Antibody Fv variants against NEQ431

An isoleucine near the start of a helix, just past a lysine and an aspartate, marks this site on the UPF0215 protein NEQ431 of Nanoarchaeum equitans. All structures and outcomes here are computed, and none has been confirmed by experiment.

Target: MKKFARFIGIDDGYFVRNVHKKTKLIGAITKHTILDGVLSREITIDGDDVSEKIIDMIKNSNHYYQIRGIILYGITFAGFNIADVELIYKNLGLPIIIVMERPPKDIFYKAIEKYKPNGIELIKKAGPIYKTKTPFGYTYYQVYGIDKDTASNIINNLAIVSKIPEPARVAHMIARGVTKGDSSKPRAGGDSNPGPAG

Starting Fv: VH: QVQLQESGPGLVKPSETLSLTCTVSYRSISDYYVHWVRQAPGKGLEWLGYIYYTGDTEYNTPFTSRLTISVDTSKNQFSLKLSSVTAADTAVYYCARDEQTKEYGSGDIWESYFDYWGQGTLVTVSS VL: EIVLTQSPDFQSVTPKEKVTITCRASQSIGSYIHWYQQKPDQSPKLLIKEASESFHGIPSRFSGSGSGTDFTLTINSLEAEDAATYYCQQSNSFPYTFGQGTKLEIK

Computed backbone of the complex, before any changes:
Amino acid sequence: MKKFARFIGIDDGYFVRNVHKKTKLIGAITKHTILDGVLSREITIDGDDVSEKIIDMIKNSNHYYQIRGIILYGITFAGFNIADVELIYKNLGLPIIIVMERPPKDIFYKAIEKYKPNGIELIKKAGPIYKTKTPFGYTYYQVYGIDKDTASNIINNLAIVSKIPEPARVAHMIARGVTKGDSSKPRAGGDSNPGPAG
Amino acid sequence: QVQLQESGPGLVKPSETLSLTCTVSYRSISDYYVHWVRQAPGKGLEWLGYIYYTGDTEYNTPFTSRLTISVDTSKNQFSLKLSSVTAADTAVYYCARDEQTKEYGSGDIWESYFDYWGQGTLVTVSS
Amino acid sequence: EIVLTQSPDFQSVTPKEKVTITCRASQSIGSYIHWYQQKPDQSPKLLIKEASESFHGIPSRFSGSGSGTDFTLTINSLEAEDAATYYCQQSNSFPYTFGQGTKLEIK
């Protein structure tokens, strides 16, 4: 009945590795580009629980049957907690679009091999990286359970203030706001550490 | 406002070990990487390697057999040791910090641009 | 390893002119290029990160552009204080590498 589908954007919050054990996982539900709901869970830094937390967060929400797709802000969360798109799709029956501002560096794949070797299989499940032109530049994306051209249209319909679609952009802002107290992108380390008492 | 300061002997004899310390002030050493970069007199910049405060390292290939980078978290210090030095190792040695940012598709993989540099220390290898 | 080739190696420039410095990578590095200024007897200073993003406190006359293999640092309306050596640096792959440098002098 609706002319505008609901999407959930998912991102994790700020953390300090070896200080924090967990951080927030935020789901931002939009009807088209208008925020309609916010969901949250905690996930383990460098853990293995992000896929199950995504599933739990969505499946137990009042919005589950209205959501038409999942937009992940990257495939990794809280460091090396890597989303299993196959598991998420099997459990929710929802198409998945993974969005990125830039393509991964060679050092990303080397870091996965070194620090989370069992995550290589999960990255492979997400398939090839595509790009689509938006008014704000190129957005890079992967798809699961949806074709790349349909995903490109969704990205372009939802990218209204940046090349990142609104559900993912808003999830990012909320996640940083609730964990760091300010949704602004940090300057190089100056804001993340205490001042000179030591 | 973070400050990095290199210290160590300015003169090292050939075949000996060059040893430097980078002291970080006004910030905890959590959440970022320290890199060592050197510059031979009149030459360009050469990346040597990095260390994370947990002890994780990466070294430039020519140095893997001679270079050790380490960290002392109780002192907010990073150290560099380069063994078996020759005149070719004469350079200004810098420690530099990179900004930690979310990597595209990778969570907390940092961007490796060097936002704060130490003032540098000249090390001369001479007998 | 990724070789970064800067052009020109040296340029003598007049104040208020536009200066363009190029950096070419031996393979695609996306937008993972960064630009530094180094004055004599000083540490390098970050100007531009990620090809086109100005670092905090950098004068607006400095800008960067490019992606893939070809990158440009532009100085609009050069000032005398801009006489320095400029380096590009890539962070796509280990080992991290720098260009050979471009020295700007004031005529």

Numbering is sequential along each chain, and binder residues are marked VH or VL. Each variant is compared with the reference, the best design so far.

1. What does VL F94E do in CDR-L3, given a starting design with no reliably modelled pose? Predicted binding is reduced, and the start remains the reference. An aromatic ring gives way to a carboxylate, but the pose is still uncertain, so contacts cannot explain the loss.

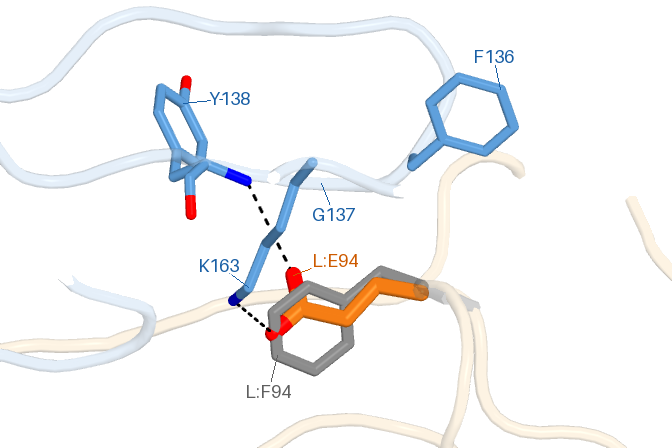
VL F94E near target F136, Y138 and K163, with the old binder overlaid on the new pose (old side chain gray, new orange, target blue). These views use one predicted model apiece and draw its polar contacts as dashes; the text counts only contacts that most of the models share.

2. What about adding charges to the same unsettled start, with VH S112D in CDR-H3 and VL N92K in CDR-L3? Predicted affinity falls, and both are dropped. Again no dependable pose emerges, and neither mutation can be singled out.

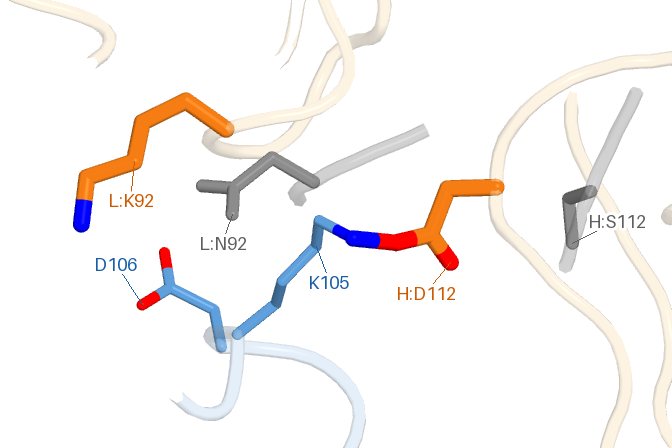
VL N92K and VH S112D with target K105 and D106.

3. How does the start, its contacts still undefined, respond to VH R27Y in CDR-H1 plus VH S112G? Predicted binding is improved, and this becomes the reference. The pose is now defined: VH G112 grazes target K105, while VH Y27 makes no lasting contact. Glycine may let CDR-H3 bend more easily, though either mutation could be responsible.

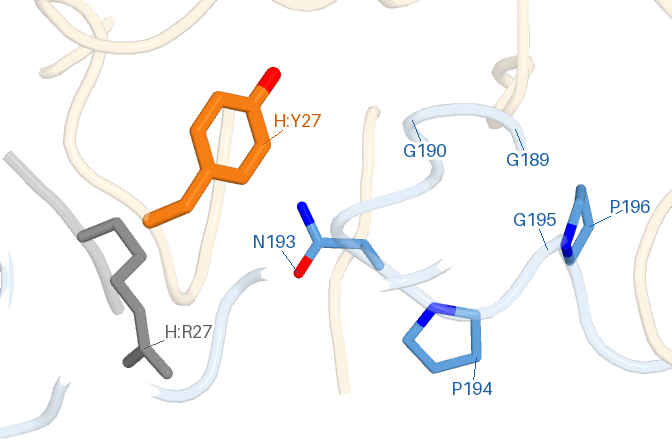
VH R27Y with target G189, N193 and P196.

4. VH K102 in CDR-H3 just reaches target D12, so what follows from VH K102L? The predicted effect is negative, and lysine stays. The pose becomes uncertain, perhaps because leucine offers no positive charge to this acidic spot.

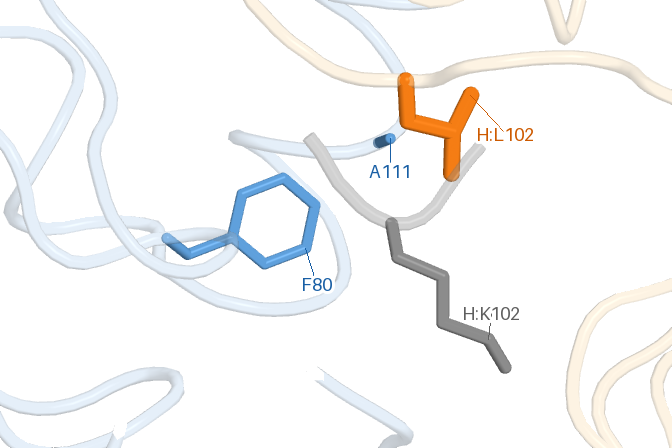
VH K102L near target F80 and A111, with the old binder overlaid on the new pose.

5. VH G112 grazes target K105, while VL N92 pairs its backbone with target D106 and I107 and also packs and hydrogen-bonds against D106. What do VH G112N and VL N92H do? Predicted affinity falls sharply, and neither is kept. The Fv no longer docks reliably. Larger side chains may crowd this stretch of the target, but their separate effects are unknown.

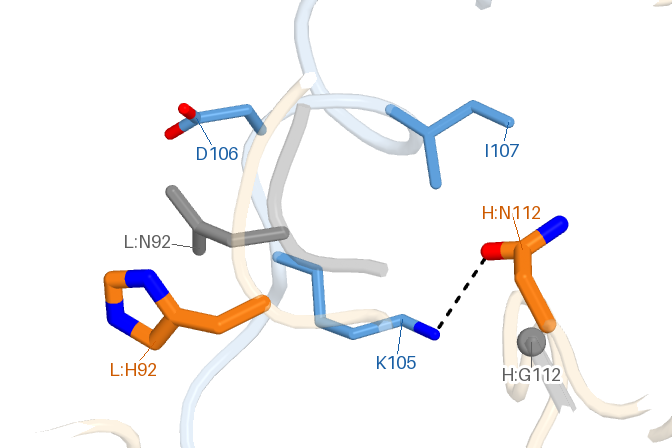
VL N92H and VH G112N with target K105, D106 and I107.

6. What happens with VH K102W, where lysine brushes target D12, and VL F94Y, where phenylalanine rests on target I107? This variant is expected to be a weaker binder and is set aside. VL Y94 still meets I107, but the pose shifts: VH W102 lies against target F15, R17, G79 and F80, and VH Y104 leaves target I75. As with leucine, the missing charge may matter.

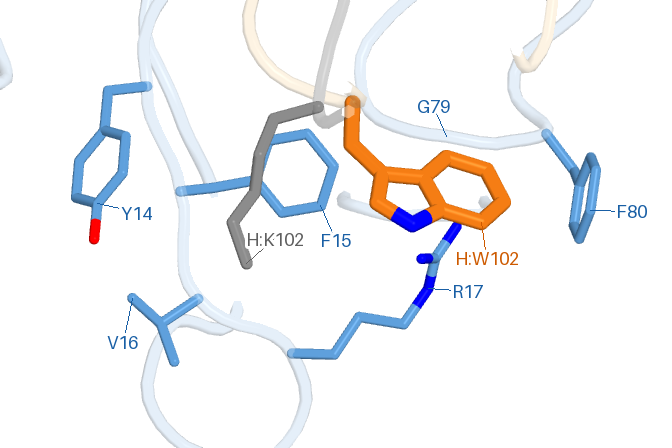
VH K102W with target F15, R17, G79 and F80.

7. VL E50 in CDR-L2 forms a salt bridge with target R102, and VL F94 rests on target I107. How do VL E50Y and F94W fare? Predicted affinity rises greatly, giving a new reference. Both rings pack against the same partners as before. The VL E50 bridge goes, but a shifted pose adds bridges from VH D31, E99 and E103 to target K180, K185 and R102, respectively. Broader aromatic surfaces may seat the Fv better, with the credit belonging to the pair.

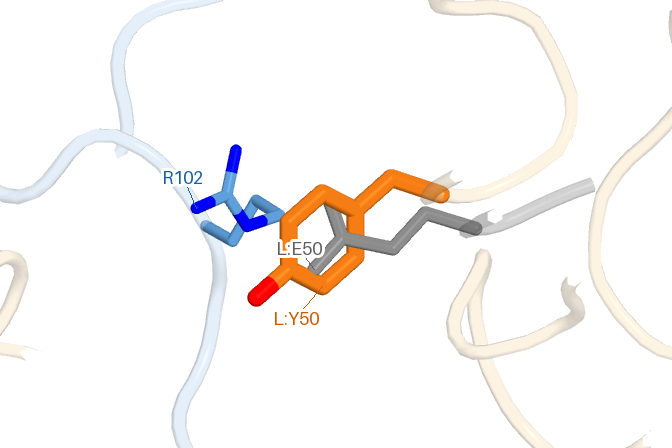
VL E50Y with target R102.

8. What comes of VH Y116S and VL S93Y, where the tyrosine lies against target G189 and the serine hydrogen-bonds to target D106? Predicted binding is reduced, so the reference stands. VH S116 has no steady contact, and VL Y93 packs against D106 without the hydrogen bond. Either loss could contribute, as could the broken bridge between VH E103 and target R102.

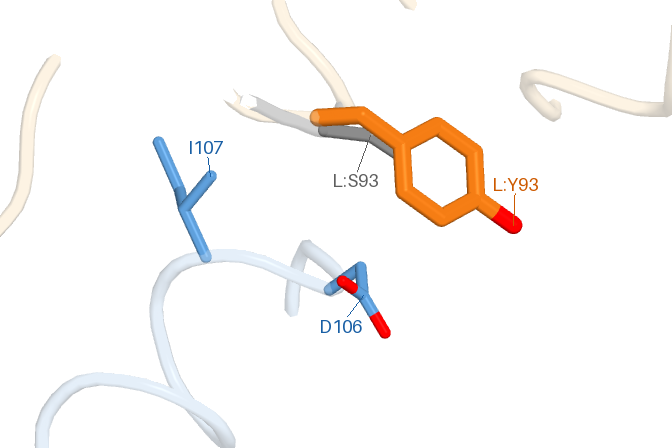
VL S93Y with target D106 and I107.

9. VH R97 skims target G189, VL S31 skims target R102, and VH W110 covers target I107 and A111 while its backbone bonds to K105. What do VH R97N, VH W110M and VL S31Q bring? Predicted binding is essentially unchanged, and none is adopted. VH N97 lacks steady contact, VH M110 keeps only the backbone bond, and VL Q31 packs against R102. Gains and losses may cancel.

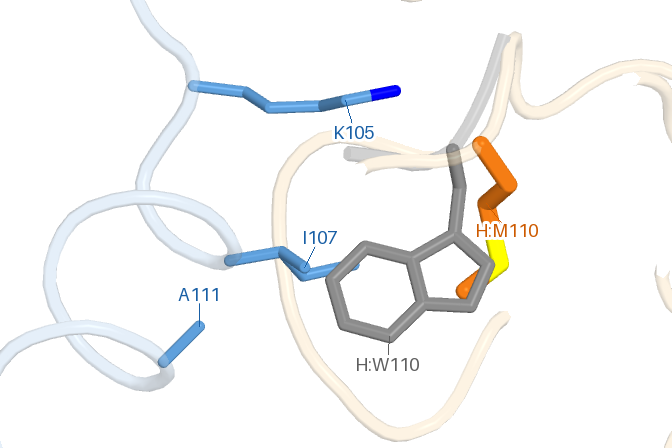
VH W110M with target K105, I107 and A111.

10. With VH S30 against target V16 and VL Y96 lightly touching target I107, what is the effect of VH S30V and VL Y96I? Predicted affinity stays about level, and the reference holds. The pose shifts, with VH V30 still on V16 and VL I96 making no steady contact. Neither original side chain appears essential.

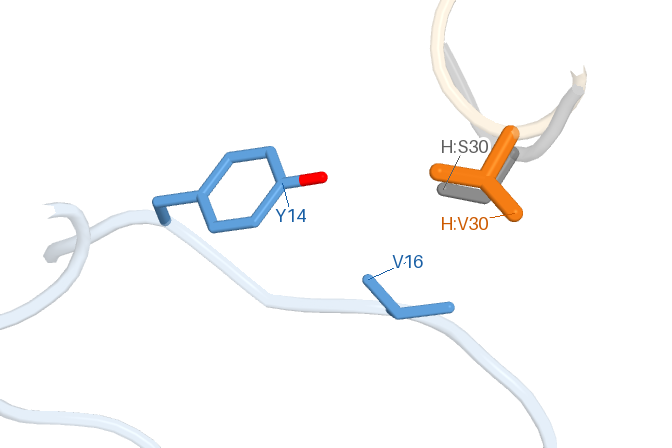
VH S30V with target Y14 and V16.

11. VH Y26 has no stable contact, VH S30 meets target V16, and VH W110 engages target K105, I107 and A111. How do VH Y26G, S30N and W110F compare? The predicted effect is slightly positive, and all three enter the reference. VH G26 stays free, VH N30 keeps V16, and VH F110 keeps K105 and I107. A new backbone hydrogen bond between VH Y104 and target I75 may explain the small gain.

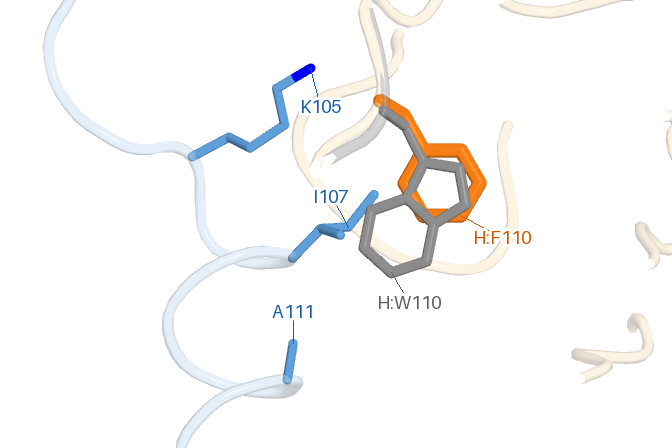
VH W110F with target K105, I107 and A111.

12. What about VH S28F, at a position without steady contact, and VH Y53W, where tyrosine touches target V16 and bonds to the R17 backbone? Predicted binding hardly moves, and neither is retained. Both new rings reach V16, and VH W53 adds target V19. The extra packing may be offset as the shifted pose breaks the R17 bond and those from VH Y104 to target I75 and T76.

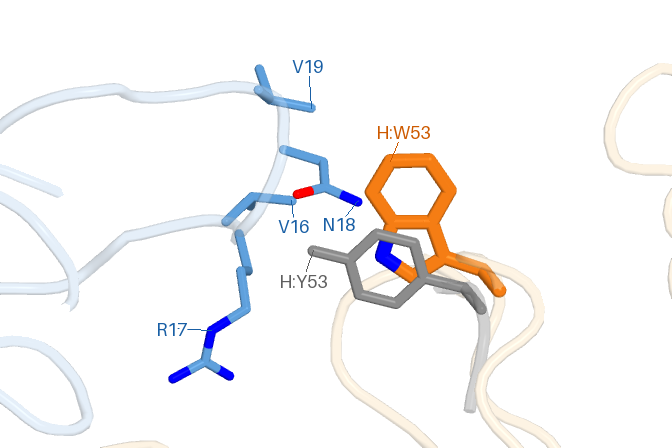
VH Y53W with target V16, R17, N18 and V19.

13. VH G26 has no steady partner, whereas VH S106 hydrogen-bonds to target D12, T76 and G79. Where do VH G26S and S106R lead? Predicted affinity is about the same, leaving the reference in place. VH S26 stays free. In a shifted pose, VH R106 forms a salt bridge with target D11 and packs against Y73, G74 and M100, apparently trading one network for a comparable one.

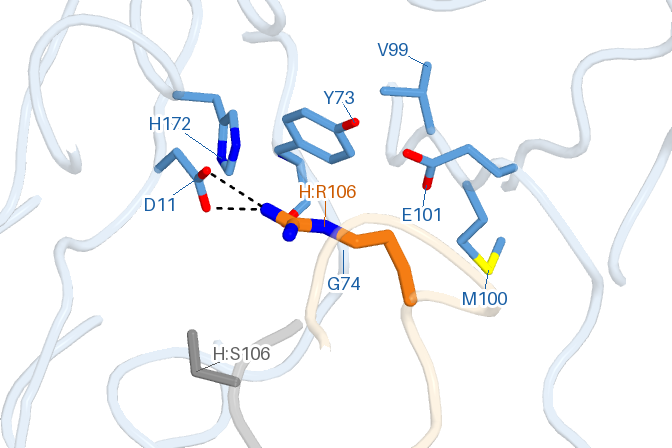
VH S106R near target D11, Y73, G74 and M100, with the old binder overlaid on the new pose.

14. VH R97 now lacks steady contact, VH Y104 nestles among target G74, I75, M100, P104, F108 and Q142, and VL Y32 contacts target R102, P103 and K105. What do VH R97T, VH Y104V and VL Y32M produce? The variant is expected to be a much weaker binder and is discarded. The pose shifts, VH T97 stays free, VH V104 meets target D12 and G13 instead, and VL M32 touches P103 and K105. Losing both tyrosines' rings and hydrogen bonds is the likely cause, though no mutation is isolated.

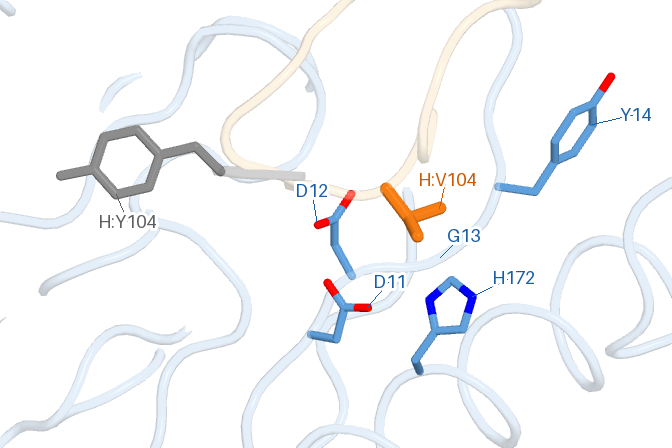
VH Y104V near target D12, G13 and Y14, with the old binder overlaid on the new pose.

The best design overall is variant 11, with a confidently modelled interface and predicted binding far above the start. It carries VH Y26G, R27Y, S30N, W110F and S112G, plus VL E50Y and F94W.

Final Fv: VH: QVQLQESGPGLVKPSETLSLTCTVSGYSINDYYVHWVRQAPGKGLEWLGYIYYTGDTEYNTPFTSRLTISVDTSKNQFSLKLSSVTAADTAVYYCARDEQTKEYGSGDIFEGYFDYWGQGTLVTVSS VL: EIVLTQSPDFQSVTPKEKVTITCRASQSIGSYIHWYQQKPDQSPKLLIKYASESFHGIPSRFSGSGSGTDFTLTINSLEAEDAATYYCQQSNSWPYTFGQGTKLEIK

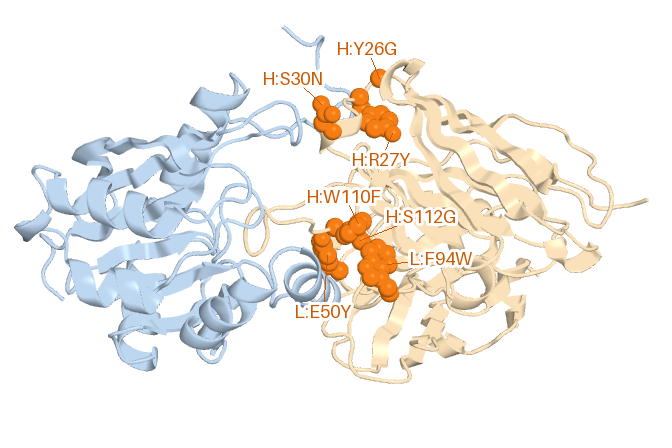
The final complex, with the target pale blue, the binder pale orange and side chains that differ from the start as orange spheres.

What does this target want from a binder? The predictions favor a CDR-H3 that sets VH Y104 among target I75, M100 and F108, offers positive VH K102 to target D11 and D12, and has glycine at VH 112. They favor aromatics at VL 32 and 50 around target R102, and at VL 94 and VH 110 on target I107, with small polar VL N92 and S93 hydrogen-bonding to target D106. Acidic VH D31, VH D108 and VL E53 complement target K180, R17 and R102, respectively.

They disfavor a hydrophobic residue at VH 102 and glutamate at VL 94. Judging from combined mutations only, they also disfavor enlarging VH 112, VL 92 or VL 93, and giving up the tyrosines at VH 104 and VL 32.